# Antibody variants against a bacterial deazaflavin-dependent oxidoreductase

The target was a bacterial deazaflavin-dependent oxidoreductase of the nitroreductase family, or possibly one domain of it. The binder was an antibody Fv, made of heavy and light variable domains.

Target sequence: MSEQQDFNRSVIEEFRANGGRVGGPLAGAELVLVTHTGARTGRTLTTPLGHFRVGDEVVVVAANRGSARHPSWYHNLVANPSVTVEDGESTYAATAVVAQGAERARLWEAIAGSRPFFRDFQEKAGAREIPVVVLRRT

Starting design: VH: QVQLQESGPGLVKPSQTLSLTCSFSGFSLKRDYTSVGWIRQPSGKGLEWLAHIHYFGKTNYNPSLKSRLTISKDTSKNQVSLKITSVTAADTAVYFCAHMSAYTSGYAYWGQGTLVTVSS VL: DIQMTQSTSSLSASVGDRVTITCRASQSVGNRLNWYQQKPGKAVKLLIYYASSLQSGVPSRFSGSGSGTDYTLTISSLQQEDFATYFCQQSRSVPFTFGQGTKLEIK

The predicted pose of the binder on its target:
């Protein structure tokens, strides 16, 4: 927990200082910062997430490295979909919308087609269907 | 105890595809922000970074190899693979895989390397 | 791409000497500058990360300094086991480029 929090803090600081770019283990990653509300605690949290652009939509994937459990940030977005997104030098309010049905299928195939590693995550996750979340600017 | 080990074919003929595997252990599953990279070293020469793959599947490649590279990960086997198509004698080198630590931002753990010779 | 230059390809020194090895980047690397040691038949070893931070298990005679584009590795009192090749590397942006290496040899 403290090790993960320290890493996230350093990524957030570098992201903000350098127009959304970070170095090191995440160099070359396409990142956004998502500021969200803890579902149980009500605390404001900022999480750096890999994102995907499919058409005009900014999409994040709750893969959690193929764990059978959803990541905490996913539960937070479900409980309170009003988020703030930092994308490059832009900051905007957004609504987190969990993609369903045909929309989820379309987004998943676009993402997993370009990054086949996500199919390995889905296989590892077993019965947990990995959520695809669209961050829609409000 | 982070450990990495490369395996490869030893000898590859020109124009064939070189396939390498990095088997690893000891990475913290709590760390979402790790990457595994491939670096090579021709005999008597320096180190050349080739590619890496992030924990969430994003790949980046050295543009000098003109899309001949493909890096992938098999999460069920704790393996990262590298393929290099259309090899020539210039691809003869020792190939290393390495883990970039979240805290050091450097390649803190390296395999011992595997020699690949491209020869008729 | 960020090019890393180690202008000296080999250095001769004696045990006990103070040795400096320099590295220049073609553009600022924001202190994402690492130093590695390589000996024949051994794994490459990270010595210094983030320009000046000493990797765990590395003797305190090794130190790093610099900022922006100019960086140095210093060995304060050379030991027999320090004869090796030393590489700098930037981890600011992909591709993560290495300097050409500086081979440290017995005088």
């Amino acid at each position: 927990m403290s090790e993960q929090q320290d890493f996230n803090r350093s990524v957030i600081e570098e992201f903000r200082a350098n127009g959304g770019r970070v170095g090191g283990p995440l160099a070359g990653a396409e990142l956004v910062l998502v500021t969200h509300t803890g579902a149980r605690t009500g605390r404001t949290l900022t999480t750096p997430l890999g994102h995907f652009r499919v058409g005009d939509e900014v999409v994040v994937v709750a893969a959690n490295r193929g764990s059978a459990r959803h990541p905490s940030w996913y539960h937070n977005l479900v409980a309170n979909p009003s988020v703030t997104v930092e994308d490059g030098e832009s900051t905007y309010a957004a609504t987190a919308v969990v993609a369903q049905g045909a929309e989820r299928a379309r987004l998943w195939e676009a993402i997993a087609g370009s990054r086949p590693f996500f199919r390995d995550f889905q296989e590892k996750a077993g019965a947990r269907e990995i959520p695809v979340v669209v961050l829609r600017r409000t | 105890q982070v450990q990495l080990q490369e395996s490869g074919p030893g000898l590859v003929k020109p124009s064939q595809t070189l396939s390498l595997t990095c088997s690893f252990s000891g990475f913290s599953l709590k760390r979402d922000y790790t990457s595994v990279g491939w670096i090579r070293q021709p005999s008597g020469k320096g180190l050349e970074w080739l590619a890496h793959i992030h924990y969430f599947g994003k790949t980046n490649y050295n543009p000098s190899l003109k899309s001949r590279l493909t890096i992938s990960k098999d999460t069920s086997k704790n393996q990262v693979s590298l393929k290099i198509t259309s090899v020539t004698a210039a691809d003869t080198a020792v190939y290393f895989c390495a883990h970039m630590s979240a805290y050091t931002s450097g390649y803190a753990y390296w395999g011992q390397g595997t020699l690949v010779t491209v020869s008729s | 791409d960020i090019q890393m230059t180690q202008s000296t390809s080999s250095l001769s020194a004696s045990v006990g000497d103070r040795v400096t090895i320099t590295c220049r980047a073609s553009q600022s690397v924001g202190n994402r500058l690492n130093w590695y040691q390589q000996k024949p038949g051994k794994a490459v070893k990270l010595l210094i990360y983030y320009a000046s931070s000493l990797q765990s298990g590395v003797p305190s005679r090794f130190s790093g300094s610099g900022s922006g584009t100019d960086y140095t590795l210093t060995i304060s009192s050379l030991q027999q086991e320090d004869f090796a090749t030393y590489f700098c590397q930037q981890s600011r942006s992909v591709p993560f480029t290495f300097g050409q290496g500086t081979k440290l040899e017995i005088k």

Numbering runs sequentially along each chain and follows no antibody scheme. Binder residues are always marked heavy or light, and all others belong to the target. Every structure and every effect on binding was computed with a model, and none was measured.

The site centred on a glycine-rich target loop, G23 to A29, which both antibody chains contacted. Around it lay a helical stretch carrying E3, Q4, F7 and E14, the loop arginines R65 and R115, and another helix bearing F117. Each round tested one swap on the running best, which at first was the starting design.

## Round 1: heavy M100I

Scored against the target, the heavy M100I variant showed a loss in predicted affinity. The methionine, in CDR-H3, had rested against target G24 and P25. Isoleucine is shorter and branches near the backbone, so it may have reached this loop less well, but the variant could not be placed reliably enough to tell. The methionine stayed.

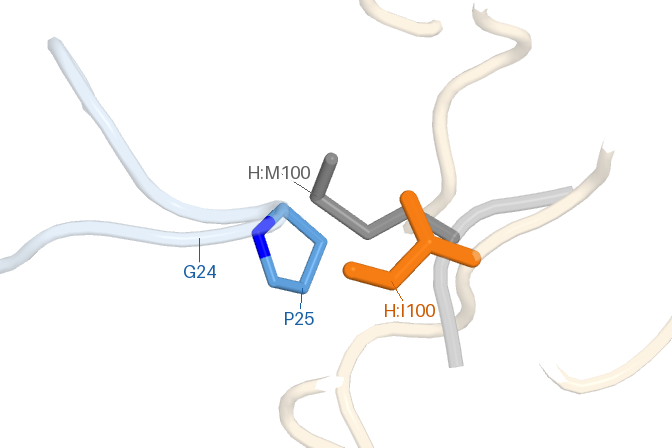
Heavy M100I beside target G24 and P25, with the old side chain gray, the new one orange and the target residues blue. Dashes in these pictures mark polar contacts in a single prediction; the text goes by what most predictions agree on, which may be fewer bonds.

## Round 2: heavy Y55Q

The heavy Y55Q variant was expected to bind more weakly than the running best. In CDR-H2, the tyrosine had lain against target R65. An aromatic ring offers arginine a broad face that glutamine cannot match, which may explain the loss, although the new pose was uncertain. The swap was dropped.

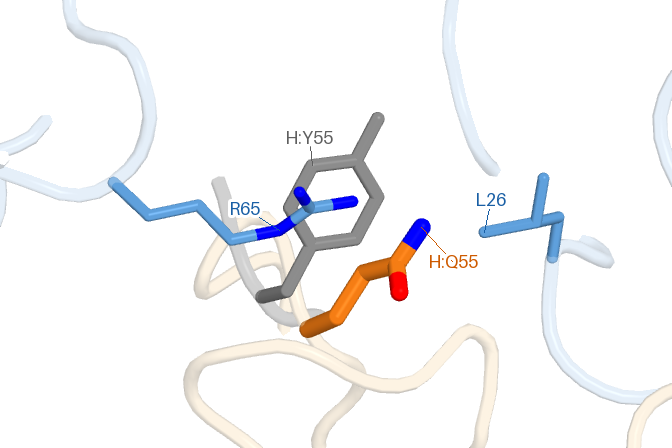
Heavy Y55Q with target L26 and R65.

## Round 3: light R32D

The prediction placed light R32D below the running best. This CDR-L1 arginine had formed a salt bridge with target E14 and touched G23. No dependable pose emerged for the variant, but aspartate would presumably have turned an attraction into a repulsion between two acids. The arginine was retained.

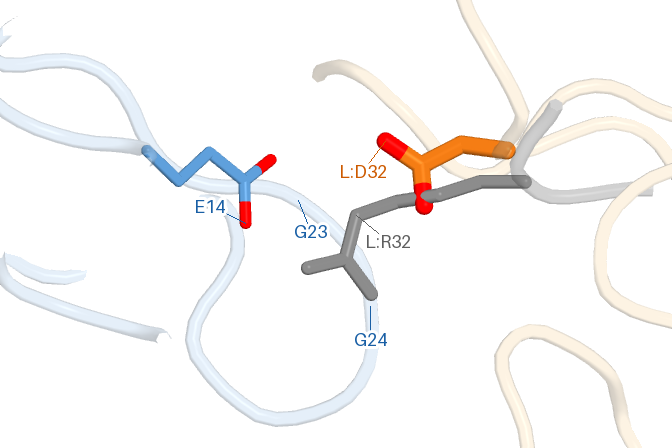
Light R32D with target E14, G23 and G24.

## Round 4: heavy H52R

Heavy H52R left the binder's modelled hold looser than that of the running best. The CDR-H2 histidine had only grazed target A27, and the arginine's contacts could not be established. A long, charged side chain may have been hard to accommodate so near the loop. The starting design remained the running best.

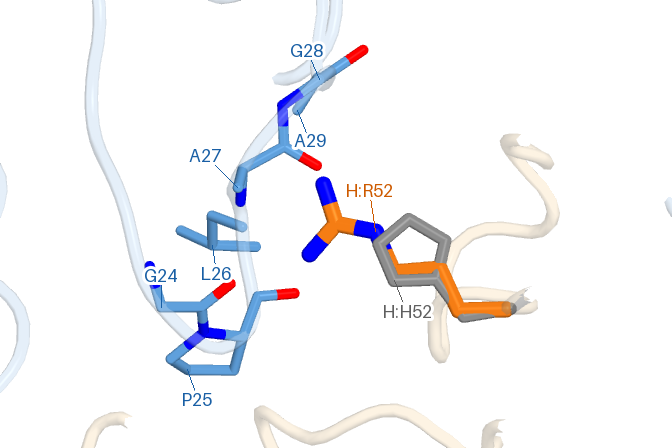
Heavy H52R, laid onto the earlier design's pose, with target G24 through A29.

## Round 5: heavy K30Y

With heavy K30Y, predicted affinity improved. The CDR-H1 lysine had made only glancing contact with target R65. The tyrosine settled against F117, D120, F121 and K124 and formed a hydrogen bond with D120. Its ring probably suited the phenylalanines of this helix, while its hydroxyl served the neighbouring acid.

Elsewhere, heavy S35 met P25, heavy T75 met D120, and heavy N60 bonded to the A27 backbone, while light R92 lost its salt bridge to E14. The swap was carried forward.

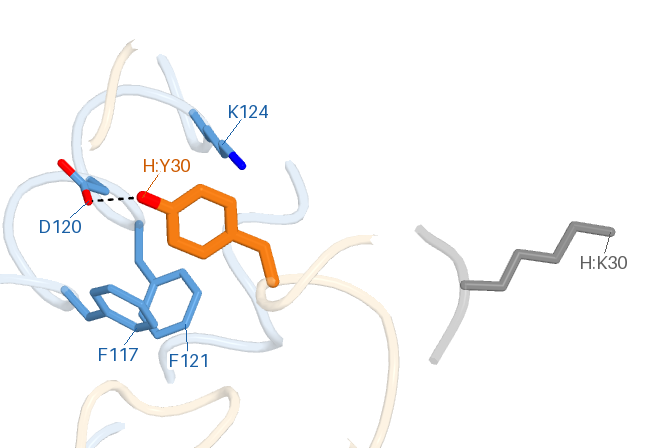
Heavy K30Y with target F117, D120, F121 and K124, the old binder laid onto the new pose.

## Round 6: heavy A102Y

The heavy A102Y variant showed essentially no change in computed affinity. The CDR-H3 alanine had touched target F7. Tyrosine kept that contact, reached D6 and formed a hydrogen bond with the F7 backbone, and heavy F56 met A29.

However, heavy N60 lost its bond to A27, and light R92 came near the like-charged target R21. These gains and costs may have cancelled. The swap was not kept.

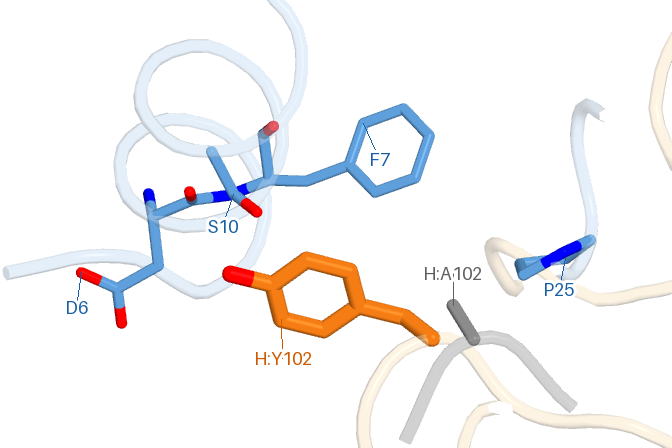
Heavy A102Y with target D6, F7, S10 and P25.

## Round 7: light S91Y

The light S91Y variant was expected to bind far more weakly than the running best. This CDR-L3 serine had shared a backbone-to-backbone hydrogen bond with target G24. Tyrosine has the same backbone groups, but such a bond needs close approach, which a bulky ring may have prevented. Without a trustworthy pose, that remained an inference. The serine stayed.

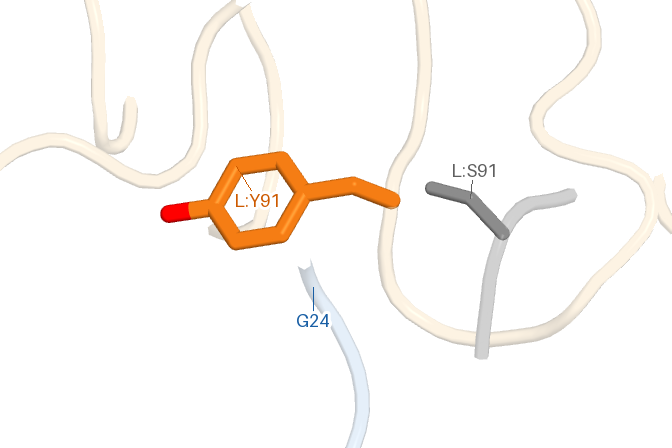
Light S91Y with target G24.

## Round 8: heavy M100I

Modelling placed heavy M100I, now tested alongside heavy Y30, below the running best. Methionine had covered both target G24 and P25, whereas isoleucine reached only P25. Heavy S35 also left P25 and heavy K58 left R115, although heavy F56 gained A29.

Losses on two backgrounds suggested that this loop was better served by the longer, unbranched side chain. The swap was again set aside.

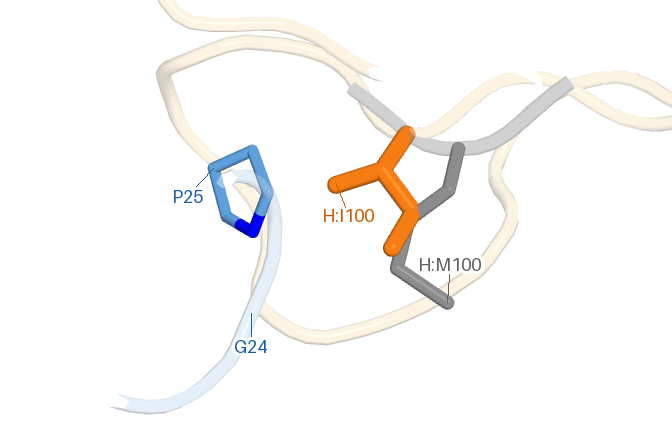
Heavy M100I with target G24 and P25.

## Round 9: heavy I53F

Heavy I53F left the predicted hold on the target about as it was. The CDR-H2 isoleucine had made no consistent contact. Phenylalanine reached target F117, and heavy K73 gained a salt bridge with D120. In exchange, heavy Y33 lost both its hydrogen bond and its packing with Q4, and heavy T75 left D120. The interface appeared to trade one set of contacts for another, and the isoleucine was retained.

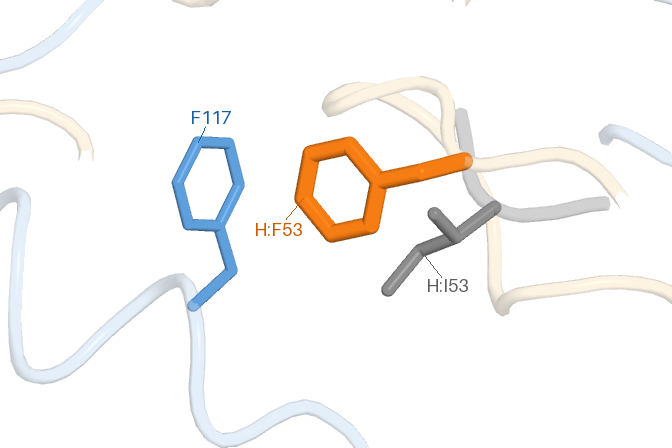
Heavy I53F with target F117.

## Round 10: heavy H54L

With heavy H54L, computed affinity improved. This CDR-H2 position lay against target L26 and A29 both before and after the swap. Heavy F56 gained contact with A29, while heavy S35 left P25 and heavy N60 lost its bond to the A27 backbone.

The contacts alone did not explain the gain. Plausibly, leucine matched two nonpolar neighbours better than histidine, whose polar ring is costly to remove from water. The swap joined heavy K30Y in the running best.

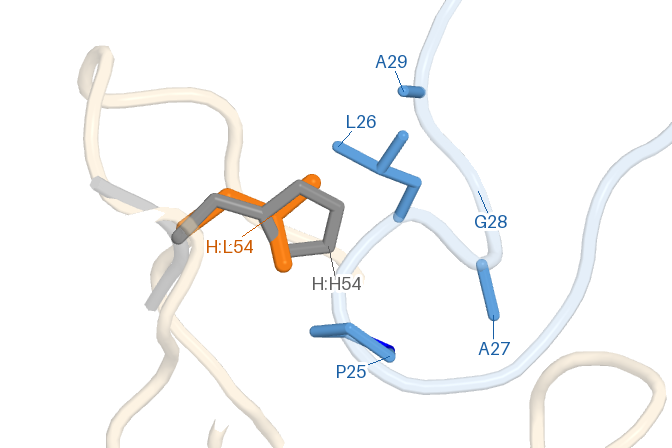
Heavy H54L with target P25 through A29.

## Round 11: heavy S105W

Scored against the target, the heavy S105W variant showed a large loss in predicted affinity. The CDR-H3 serine had just brushed target G24 and P25, and the model found no convincing placement with tryptophan there. Slight contact need not mean spare room, and the large indole may have crowded the loop. The swap was discarded.

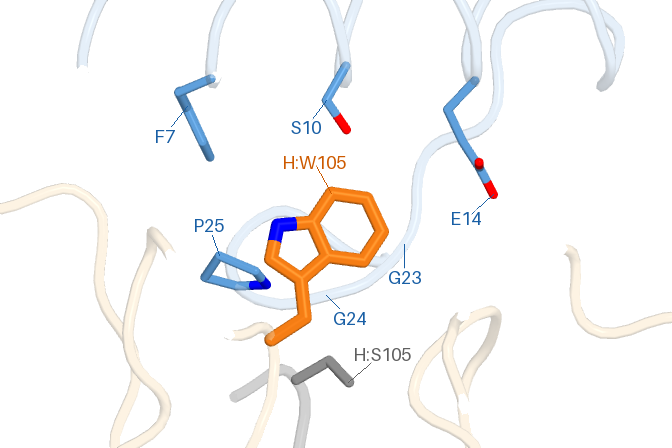
Heavy S105W with target F7, S10, E14 and G23 through P25.

## Round 12: heavy Y33L

The heavy Y33L variant was expected to bind about as tightly as the running best. The CDR-H1 tyrosine had touched target Q4 and F7, with a hydrogen bond to Q4. Leucine kept only the F7 contact. Heavy N60 regained its bond to the A27 backbone, but heavy Y30 lost its bond and packing with D120, and heavy K58 lost a salt bridge with E30.

The level result suggested that nonpolar contact with F7 mattered more here than the bond to Q4. The tyrosine stayed.

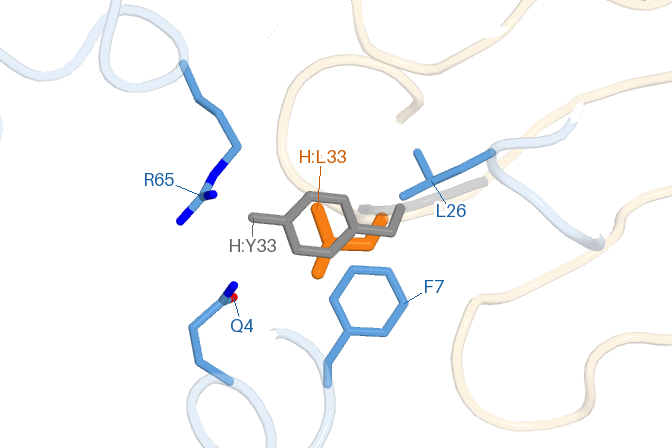
Heavy Y33L with target Q4, F7, L26 and R65.

## Round 13: heavy F56L

The prediction placed heavy F56L above the running best. In CDR-H2, the phenylalanine had leaned on target A29. Leucine instead nestled against F118 and F121, and its backbone formed a hydrogen bond with R115.

The smaller side chain may have fitted this aromatic patch more easily than a rigid ring could. That apparently outweighed the lost contacts of heavy Y33 with Q4 and heavy L54 with L26, and the lost salt bridge between heavy K58 and E30. The swap was carried forward.

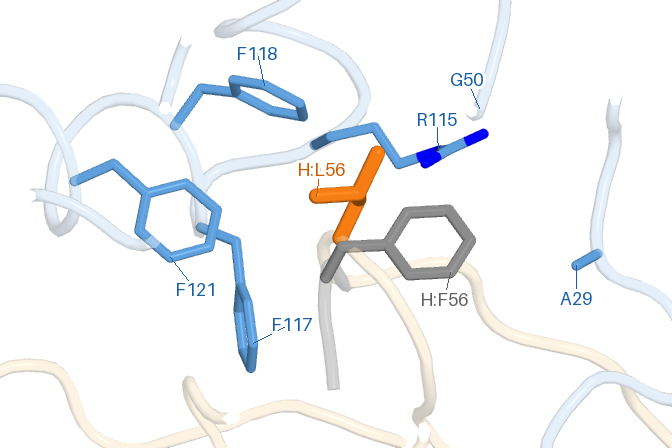
Heavy F56L with target A29, G50, R115, F117, F118 and F121.

## Round 14: heavy K58E

Heavy K58E left the modelled hold looser than that of the running best. The CDR-H2 lysine had lain against target E30 and R115. Glutamate touched A29 and R115 and formed a salt bridge with the latter, but heavy L29 and heavy I53 both lost contact with F117, and heavy Y30 lost its packing against D120.

The new charge pair seemingly did not repay the reduced packing along the helix, and the nearby acid E30 may also have disfavored glutamate. The lysine was retained.

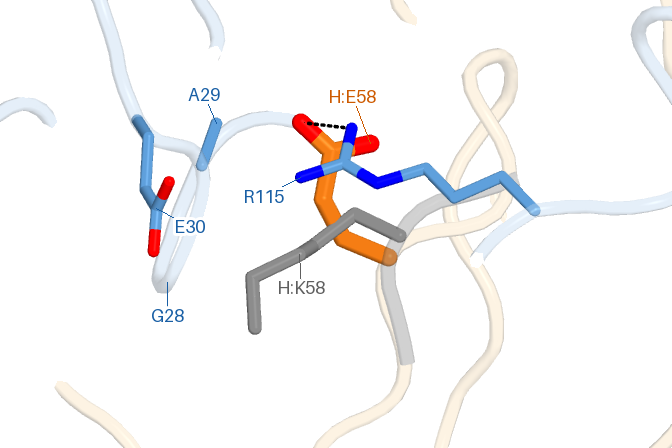
Heavy K58E with target G28, A29, E30 and R115.

## The final design: heavy K30Y, H54L and F56L

The best design overall carried heavy K30Y, H54L and F56L. It ranked far above the start in predicted binding, and its interface was modelled with confidence.

Final design: VH: QVQLQESGPGLVKPSQTLSLTCSFSGFSLYRDYTSVGWIRQPSGKGLEWLAHILYLGKTNYNPSLKSRLTISKDTSKNQVSLKITSVTAADTAVYFCAHMSAYTSGYAYWGQGTLVTVSS VL: DIQMTQSTSSLSASVGDRVTITCRASQSVGNRLNWYQQKPGKAVKLLIYYASSLQSGVPSRFSGSGSGTDYTLTISSLQQEDFATYFCQQSRSVPFTFGQGTKLEIK

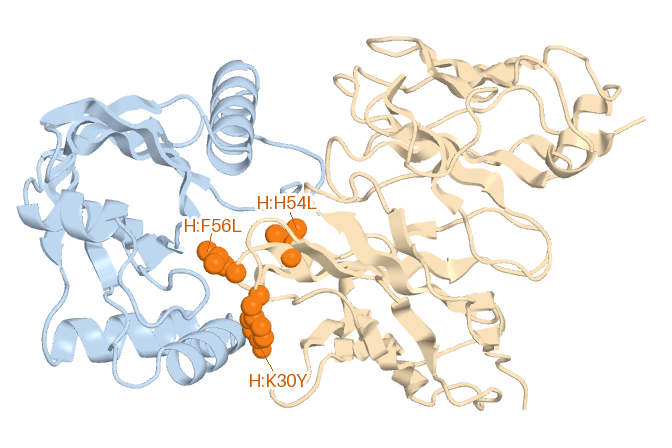
The whole final complex, with the target pale blue, the binder pale orange and the side chains that differ from the start as orange spheres.

## What this target wants from a binder

The predictions favored hydrophobic coverage of the target helix from F117 to K124, supplied by a tyrosine at heavy 30 that also bonded to D120 and a leucine at heavy 56 against F118 and F121. Beside target A29, they preferred leucine to histidine at heavy 54.

They also favored keeping a flexible methionine at heavy 100 over G24 and P25, a positive arginine at light 32 opposite E14, and an aromatic tyrosine at heavy 55. Near F7 they were more tolerant, accepting tyrosine or leucine at heavy 33 and alanine or tyrosine at heavy 102.

The changes most strongly disfavored were large aromatics in place of the serines at light 91 and heavy 105, next to the glycine-rich loop. Arginine at heavy 52 and acids at light 32 or heavy 58 also lowered predicted affinity. Overall, the model preferred small residues where the loop came close and well-fitted nonpolar surfaces beside it, and an added contact or salt bridge was not enough by itself.